Mutating a minibinder against a Streptomyces MerR family regulator

The site on this MerR family transcriptional regulator poses a mixed chemical problem. Its helices carry many arginines, interspersed with glutamates and a few nonpolar side chains, while its loops offer threonines and backbone groups. A binder has to cover the nonpolar parts without stranding polar groups away from water.

Target sequence: MRIGDAAVAAGTTPRALRFYEERGLLPPPVRTASGQREYGAGEIARVRVIRDLLALGLTIEDLRGCADRLHLLEQDPPPRCGGGAPGAPVPGIVGDRLAALDAEIARLAALRANLARRAAGDGRCPPLSG

Starting binder, 66 residues: GEEDEEEDARRLRLFERFADRVRRRARRGDRRAARVARFAERLFEGYLEDDAYFELFMRLLRRFLQ

This is the structural model for those sequences.
């Protein structure tokens, strides 16, 4: 599959595919006799994993730190999250992302509490007229 | 084509040089640089999907280098 078709299959662009190769997130694809990149199902699956992790809020830099472990997340079902097992999925970057999400949740909770105090303290919220 | 691929490579190298400079300042405790680094990464992720993000990145780069 040529790079244009591969990009469509993975839901991305040729620019992204070339970038993932350059940054080591995607192994260099096989080249045709004319020098064009050739993508198989394994490459497409890996790109989908990269995109899923980015959609969860991980960064390109996070993924570079664990690029050789991304194949473990391509499995269906994915391997069990086990502490201390060799080849375990990327616990460091997941832990960092979870901490960032916890901080965001705390900030939103404070915002919500502040809004609730204003509504209660005002006491003049107009009633919903039917 | 090959001209588009070469242009993408030039732009990616510019992103990398900028990111390295900003990260070095952030490691020295520059909070503005830390904020800029996160913003630049978001613009770069957008650039992977949309050319328009490159102009936004160039505006950020010019303002930060001044």
């Amino acid at each position: 599959m040529r790079i244009g078709d591969a990009a469509v299959a993975a839901g991305t662009t040729p620019r992204a595919l070339r970038f993932y190769e350059e940054r080591g997130l995607l192994p260099p694809p096989v080249r045709t006799a004319s020098g064009q990149r050739e993508y198989g199902a394994g490459e497409i699956a890996r790109v989908r994993v990269i995109r899923d992790l980015l959609a969860l809020g991980l960064t390109i830099e996070d993924l570079r730190g664990c690029a050789d472990r991304l194949h473990l997340l391509e499995q269906d079902p994915p391997p069990r999250c086990g502490g201390g097992a060799p080849g375990a999925p990327v616990p460091g970057i997941v832990g960092d992302r979870l901490a960032a999400l916890d901080a965001e949740i705390a900030r939103l909770a404070a915002l919500r509490a502040n809004l609730a105090r204003r509504a209660a303290g005002d006491g003049r919220c107009p009633p919903l007229s039917g | 084509g090959e001209e588009d691929e070469e242009e993408d490579a030039r732009r990616l190298r510019l992103f990398e040089r900028f990111a390295d400079r900003v990260r070095r300042r952030a490691r020295r405790g520059d909070r503005r640089a830390a904020r800029v680094a996160r913003f630049a990464e978001r613009l770069f992720e957008g650039y992977l999907e949309d050319d328009a993000y490159f102009e936004l990145f160039m505006r950020l780069l010019r303002r930060f280098l001044q």

All structures and all shifts in binding are computed, and none has been checked by experiment. Each mutant is made from the current lead, initially the starting binder, and compared with it. Mutations always refer to the binder.

Mutant 1. E5K/E16A makes predicted binding much weaker. In binder helix 1, E5 lies against target R18 and forms a salt bridge with target R37, while E16 only grazes target R23. The mutant cannot be placed reliably. A lysine facing two arginines plausibly turns attraction into repulsion, though E16A may contribute.

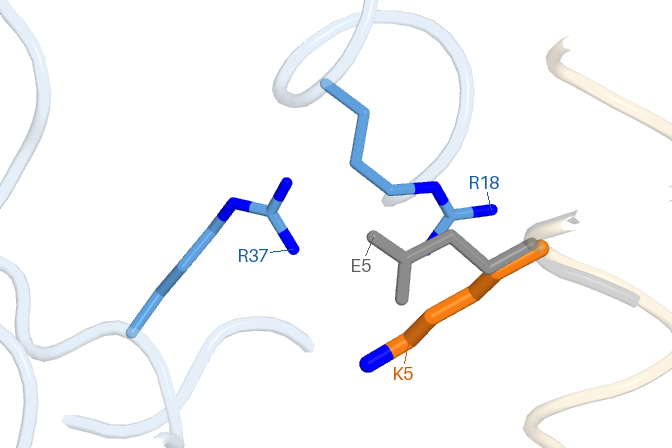
E5K near target R18 and R37, laid onto the earlier design's pose, with the old side chain gray, the new one orange and target residues blue. Each close-up shows one of several predicted models, with close polar atoms joined by dashes; the text goes by what most predictions agree on, which may be fewer bonds.

Mutant 2. With R23N/E49M/D51P, predicted binding is weaker. Binder R23 and D51 form salt bridges with target E61 and R15, and binder E49 hydrogen-bonds to target T12. The mutant, whose pose is uncertain, has none of these charges. Proline may also disturb binder helix 3.

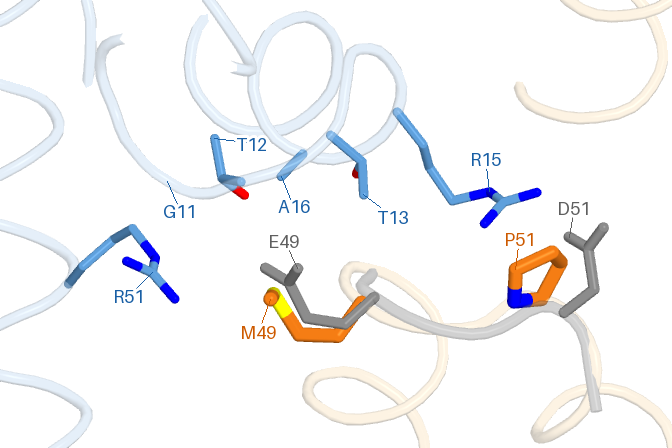
E49M and D51P on the earlier pose, near target T12, T13, R15 and R51.

Mutant 3. E41Q/E49Q leaves predicted binding about the same, and the lead stays. Binder Q49 keeps the hydrogen bond to target T12, which evidently needs no charge. Q41 only brushes target T59 and I60, where E41 rested against T59, while binder L48 gains contact with target R15.

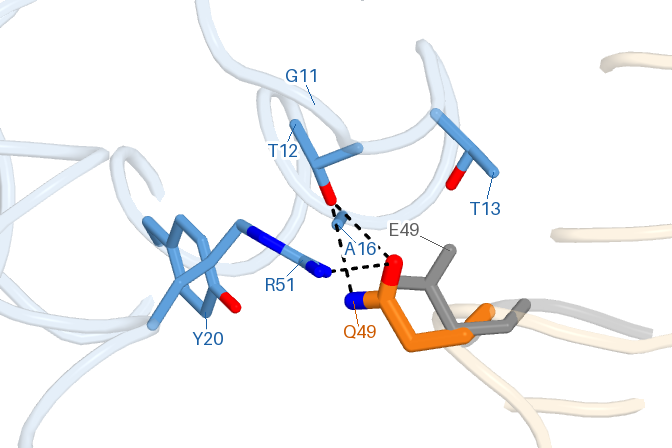
E49Q with target T12, T13, Y20 and R51.

Mutant 4. Predicted binding weakens with L48H/E49M. Binder L48, in helix 2, sits on target A16 and F19, and its backbone hydrogen-bonds to target T13. No dependable pose emerges for the mutant. Histidine probably suits this nonpolar patch less well, and methionine is a poor substitute for E49 as a partner of target T12.

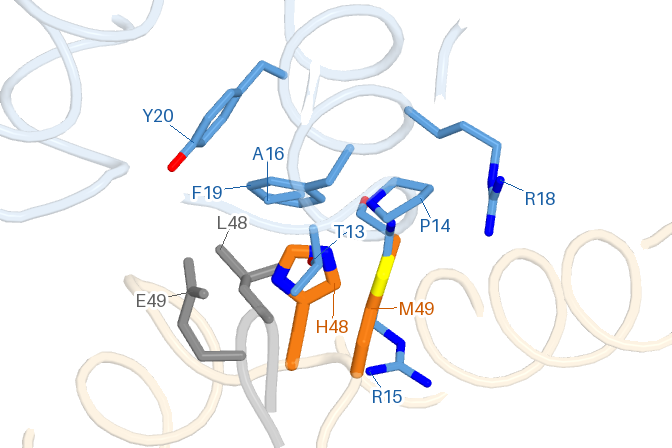
L48H and E49M on the earlier pose, near target T13, A16 and F19.

Mutant 5. E16L/E45F/E49L gives much weaker predicted binding. Of these binder glutamates, E16 and E45 only skim target R23 and L58, and E49 bonds to target T12. The mutant's placement is doubtful, but trading three acids for nonpolar groups could cost both that bond and general attraction to an arginine-rich surface.

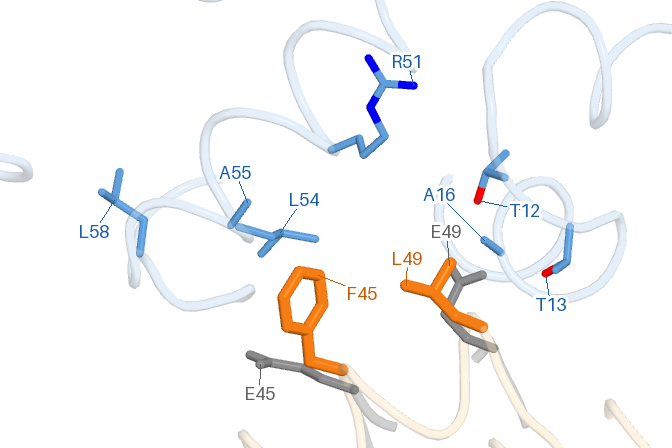
E49L and E45F with target T12, R51, L54 and L58.

Mutant 6. For E5L/D50I/D51E, predicted binding is much weaker, with no trustworthy pose. Leucine cannot reproduce the salt bridge from binder E5 to target R37. Binder loop residue D50 lies at the fringe of target R15, and D51 pairs with that arginine. Losing two acids near arginines is a plausible cause, though the three mutations are not separated.

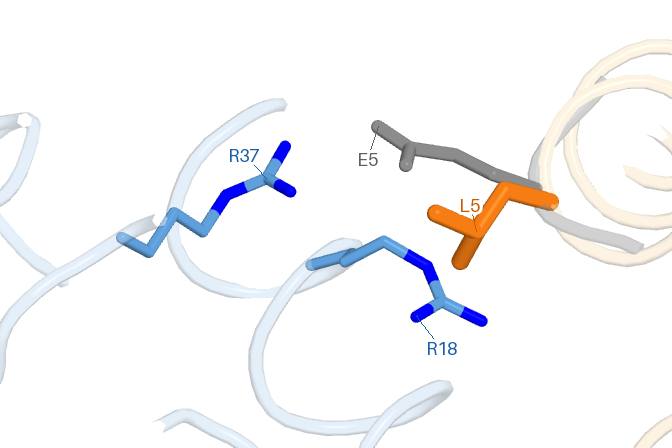
E5L on the earlier pose, beside target R18 and R37.

Mutant 7. E45Q/A52S makes predicted binding much stronger and becomes the current lead. Where binder E45 hardly reached target L58, Q45 rests on target L54 and hydrogen-bonds to the L58 backbone. An amide can donate a hydrogen bond, unlike a carboxylate, and is cheaper to bury beside leucines. Binder E5 also gains a salt bridge with target R18. Position 52 has no lasting target contact before or after, so E45Q is the likelier cause, although it is not tested alone.

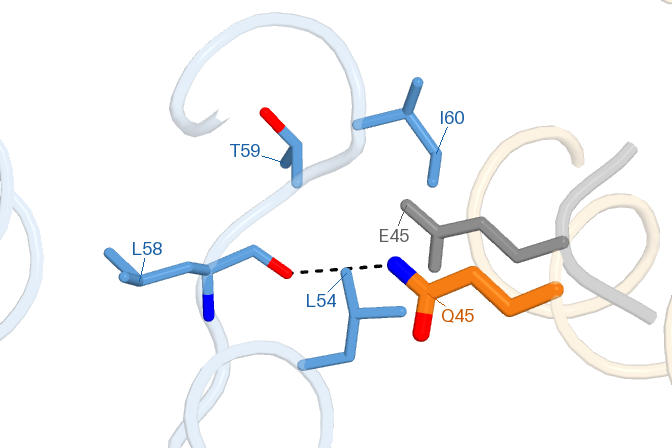
E45Q with target L54, L58, T59 and I60.

Mutant 8. R35I/L48D sharply weakens predicted binding. Binder R35 has no consistent target contact in this lead, whereas L48 covers target A16 and F19. The mutant's pose is unresolved, but pressing a short, charged side chain onto that nonpolar surface is probably costly.

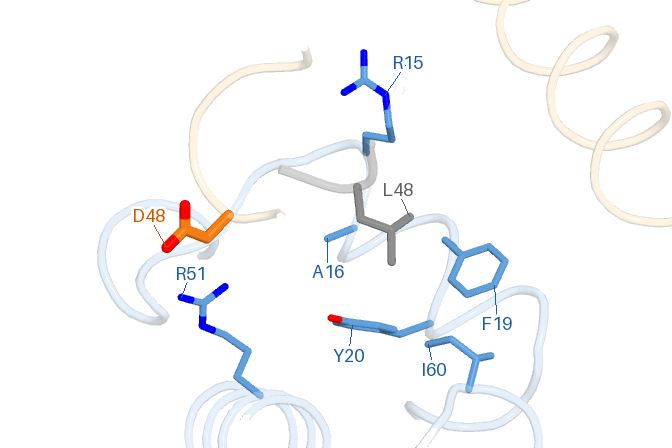
L48D on the earlier pose, near target R15, A16, F19 and Y20.

Mutant 9. Predicted binding is stronger with L12T/R38Y/E41D, which takes over as the current lead. Binder R38 had no stable contact, but Y38 lies against target T59 and R97 and hydrogen-bonds to the target G57 backbone. Binder D41 keeps the contacts E41 had with target T59 and the I60 backbone, and adds packing on I60 and a bond to the E61 backbone. Binder T12 touches target F19, as L12 did.

Nearby, binder R42 gains bonds to the backbone of target L54 and L58, and Q45 now packs against target I60. Helix 2 seems to fit the target loop more closely, though no single mutation can take the credit.

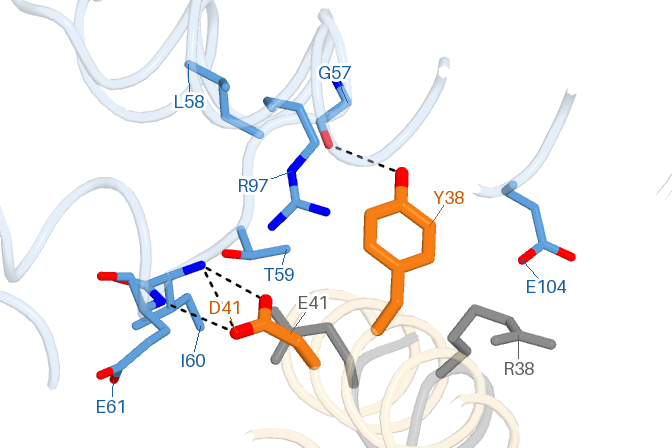
E41D and R38Y with target G57, T59, I60, E61 and R97.

Mutant 10. Y38T/Q45D/Y47F leaves predicted binding much weaker and the pose in doubt. Threonine lacks the reach of binder Y38 toward target G57 and R97. Aspartate puts a charge back beside target L54 and cannot donate a bond to the L58 backbone as Q45 does. Phenylalanine lacks the hydroxyl with which binder Y47 bonds to target R15. Any of these could matter.

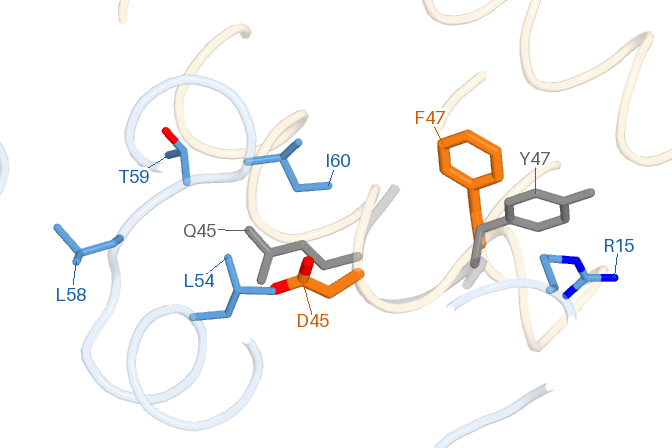
Q45D and Y47F on the earlier pose, near target R15, L54, L58 and I60.

Mutant 11. With E16D/R31P/D41E, predicted binding is far weaker, and no reliable pose is found. In this lead, binder E16 pairs with target R23, R31 glances off target A103 and R107, and D41 bonds to the target I60 and E61 backbone. Earlier leads accommodated E41, so suspicion falls partly on proline distorting helix 2, though either change in acid length could contribute.

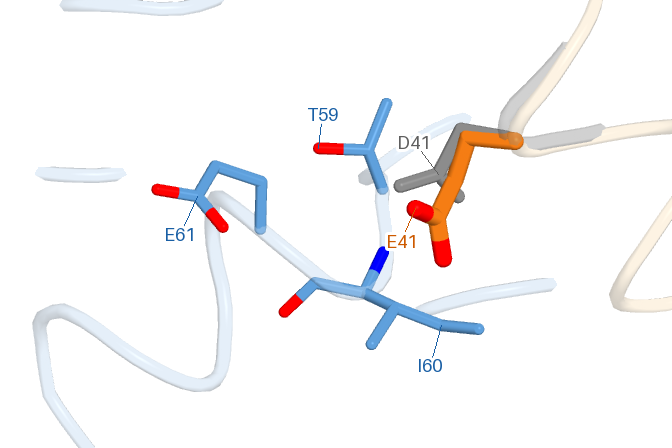
D41E on the earlier pose, beside target T59, I60 and E61.

Mutant 12. D8E/D51E makes no appreciable difference to predicted binding and is not kept. Binder E8 still touches target R15 and pairs with R18, but both longer acids lose their salt bridges to R15. Binder Y47 also loses a hydrogen bond to that arginine, and L48 its packing there. The contacts do not explain why these losses cost so little.

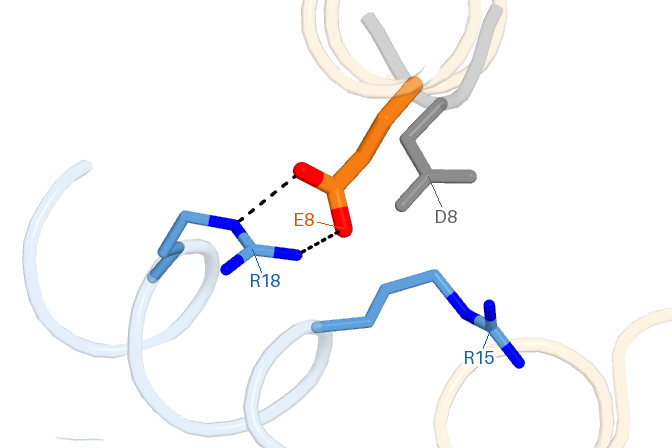
D8E with target R15 and R18.

Mutant 13. Predicted binding becomes much weaker with D8Y/F44I. Binder D8 forms salt bridges with target R15 and R18, and binder F44 lies against target F19. The mutant has no convincing placement. Tyrosine brings bulk without charge, and isoleucine gives up an aromatic pairing, so either could be responsible.

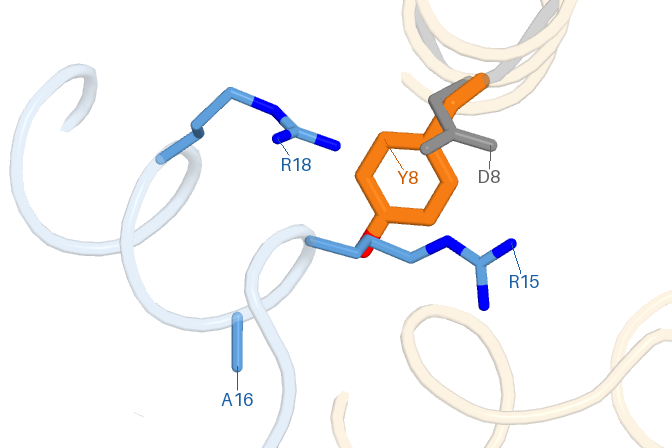
D8Y on the earlier pose, near target R15, A16 and R18.

Mutant 14. Y47T/L48Q also gives much weaker predicted binding, with an uncertain pose. Binder Y47 holds target R15 through packing and through backbone and side-chain hydrogen bonds, while L48 covers target R15, A16 and F19. Threonine is probably too short for the first role and glutamine too polar for the second.

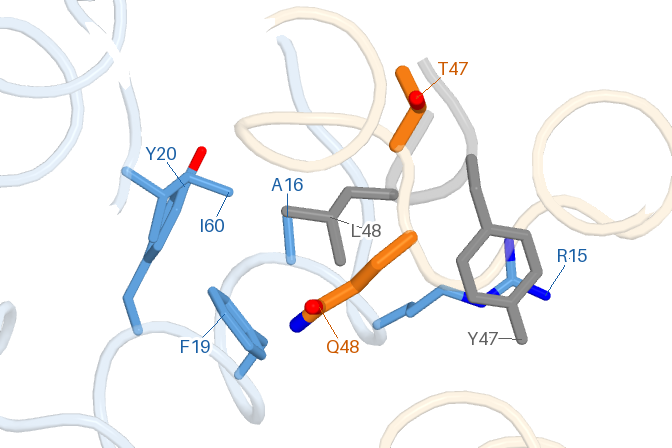
L48Q and Y47T on the earlier pose, near target R15, A16 and F19.

Mutant 15. R23Q/D41E/L48Y weakens predicted binding greatly, and the mutant cannot be positioned with confidence. Glutamine removes the charge that pairs binder R23 with target E61, although that charge also sits near target R64. E41 lengthens the acid facing the target I60 and E61 backbone. Tyrosine may be too bulky for the space L48 fills over target A16 and F19.

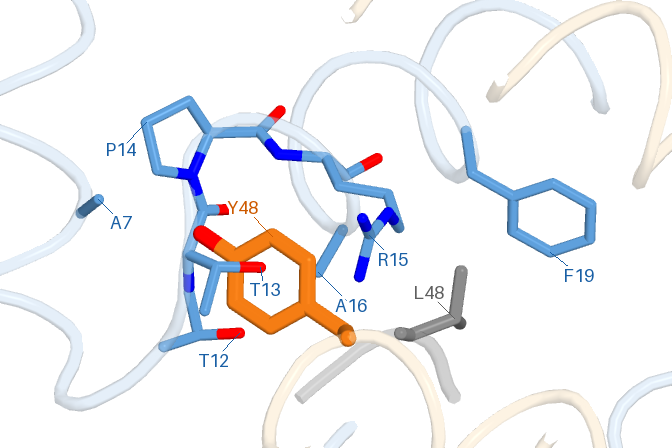
L48Y on the earlier pose, near target T13, R15, A16 and F19.

Mutant 16. For E16D/Y47R, predicted binding is much weaker, again without a dependable pose. D16 shortens the binder acid paired with target R23 but keeps its charge. Y47R looks more disruptive, replacing a ring that packs against and bonds to target R15 with a like charge.

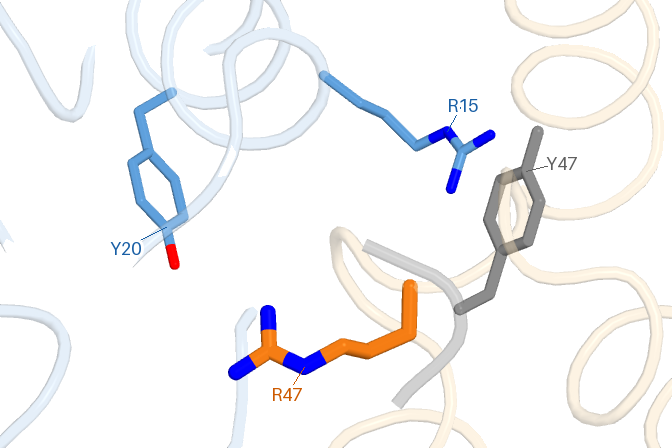
Y47R on the earlier pose, near target R15 and Y20.

Mutant 17. E16D/F39R/F57A strengthens predicted binding and becomes the current lead. Binder D16 retains the salt bridge with target R23, which suggests that the accompanying mutations drove the losses in mutants 11 and 16. Neither phenylalanine had a persistent target contact. Binder A57 has none either, and R39 sits near the like charge of target R107. Binder Q45 gains a bond to the target I60 backbone, while D41 loses its I60 and E61 contacts. These changes do not readily explain the gain.

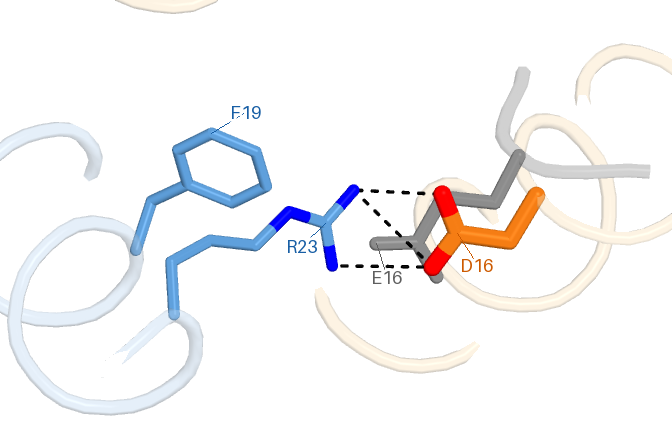
E16D with target F19 and R23.

Mutant 18. L14E/D20R leaves predicted binding essentially unchanged, so the lead stands. Neither helix 1 position engages the target before or after, which fits the outcome. Binder D41 regains its contacts with target I60 and E61 as Q45 loses its bond to the I60 backbone, suggesting two similarly favorable arrangements.

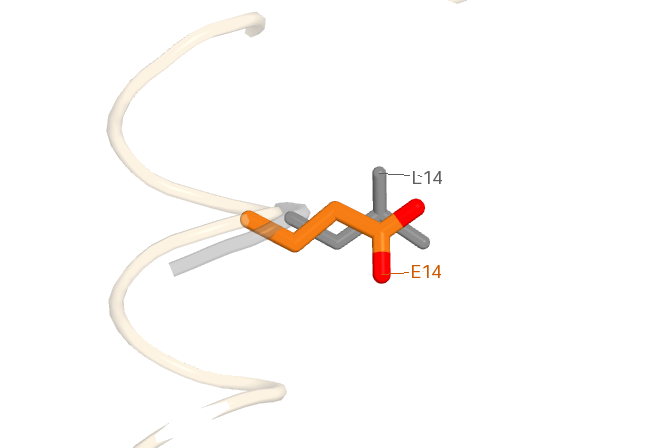
L14E, with no target residue close enough to be drawn.

The best design is mutant 17, which carries L12T/E16D/R38Y/F39R/E41D/E45Q/A52S/F57A. Its interface is modelled with confidence, and its predicted binding is much stronger than that of the starting binder.

Final binder: GEEDEEEDARRTRLFDRFADRVRRRARRGDRRAARVAYRADRLFQGYLEDDSYFELAMRLLRRFLQ

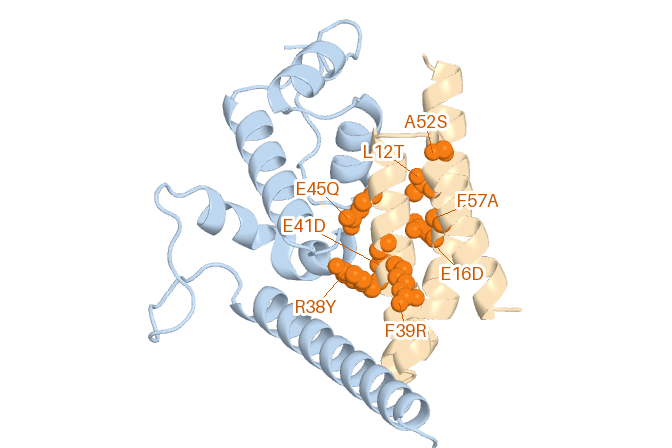
The final complex, with the target pale blue, the binder pale orange and side chains that differ from the start as orange spheres.

The predictions favor a binder that meets each part of this site with different chemistry, though positions were always changed in groups. Acids at binder 5, 8, 16 and 51 face target R37, R18, R15 and R23, and the last three positions tolerate either aspartate or glutamate. Binder R23 and R35 pair with target E61 and E104. Around target F19, the modelled interface uses binder F44, L48 and a leucine or threonine at 12, while Y47 holds target R15. Position 49 can bond to target T12 as either glutamate or glutamine.

Along target L54 to I60, the predictions favor side chains that both pack and bond to backbone: a neutral amide at binder 45, tyrosine at 38 and arginine at 42, with an acid at 41 resting on target T59. They argue against positive charges at binder 5 or 47, an acid at 45, polar or bulky replacements for L48, prolines in the helices, and exchanging arginine-facing acids for nonpolar side chains.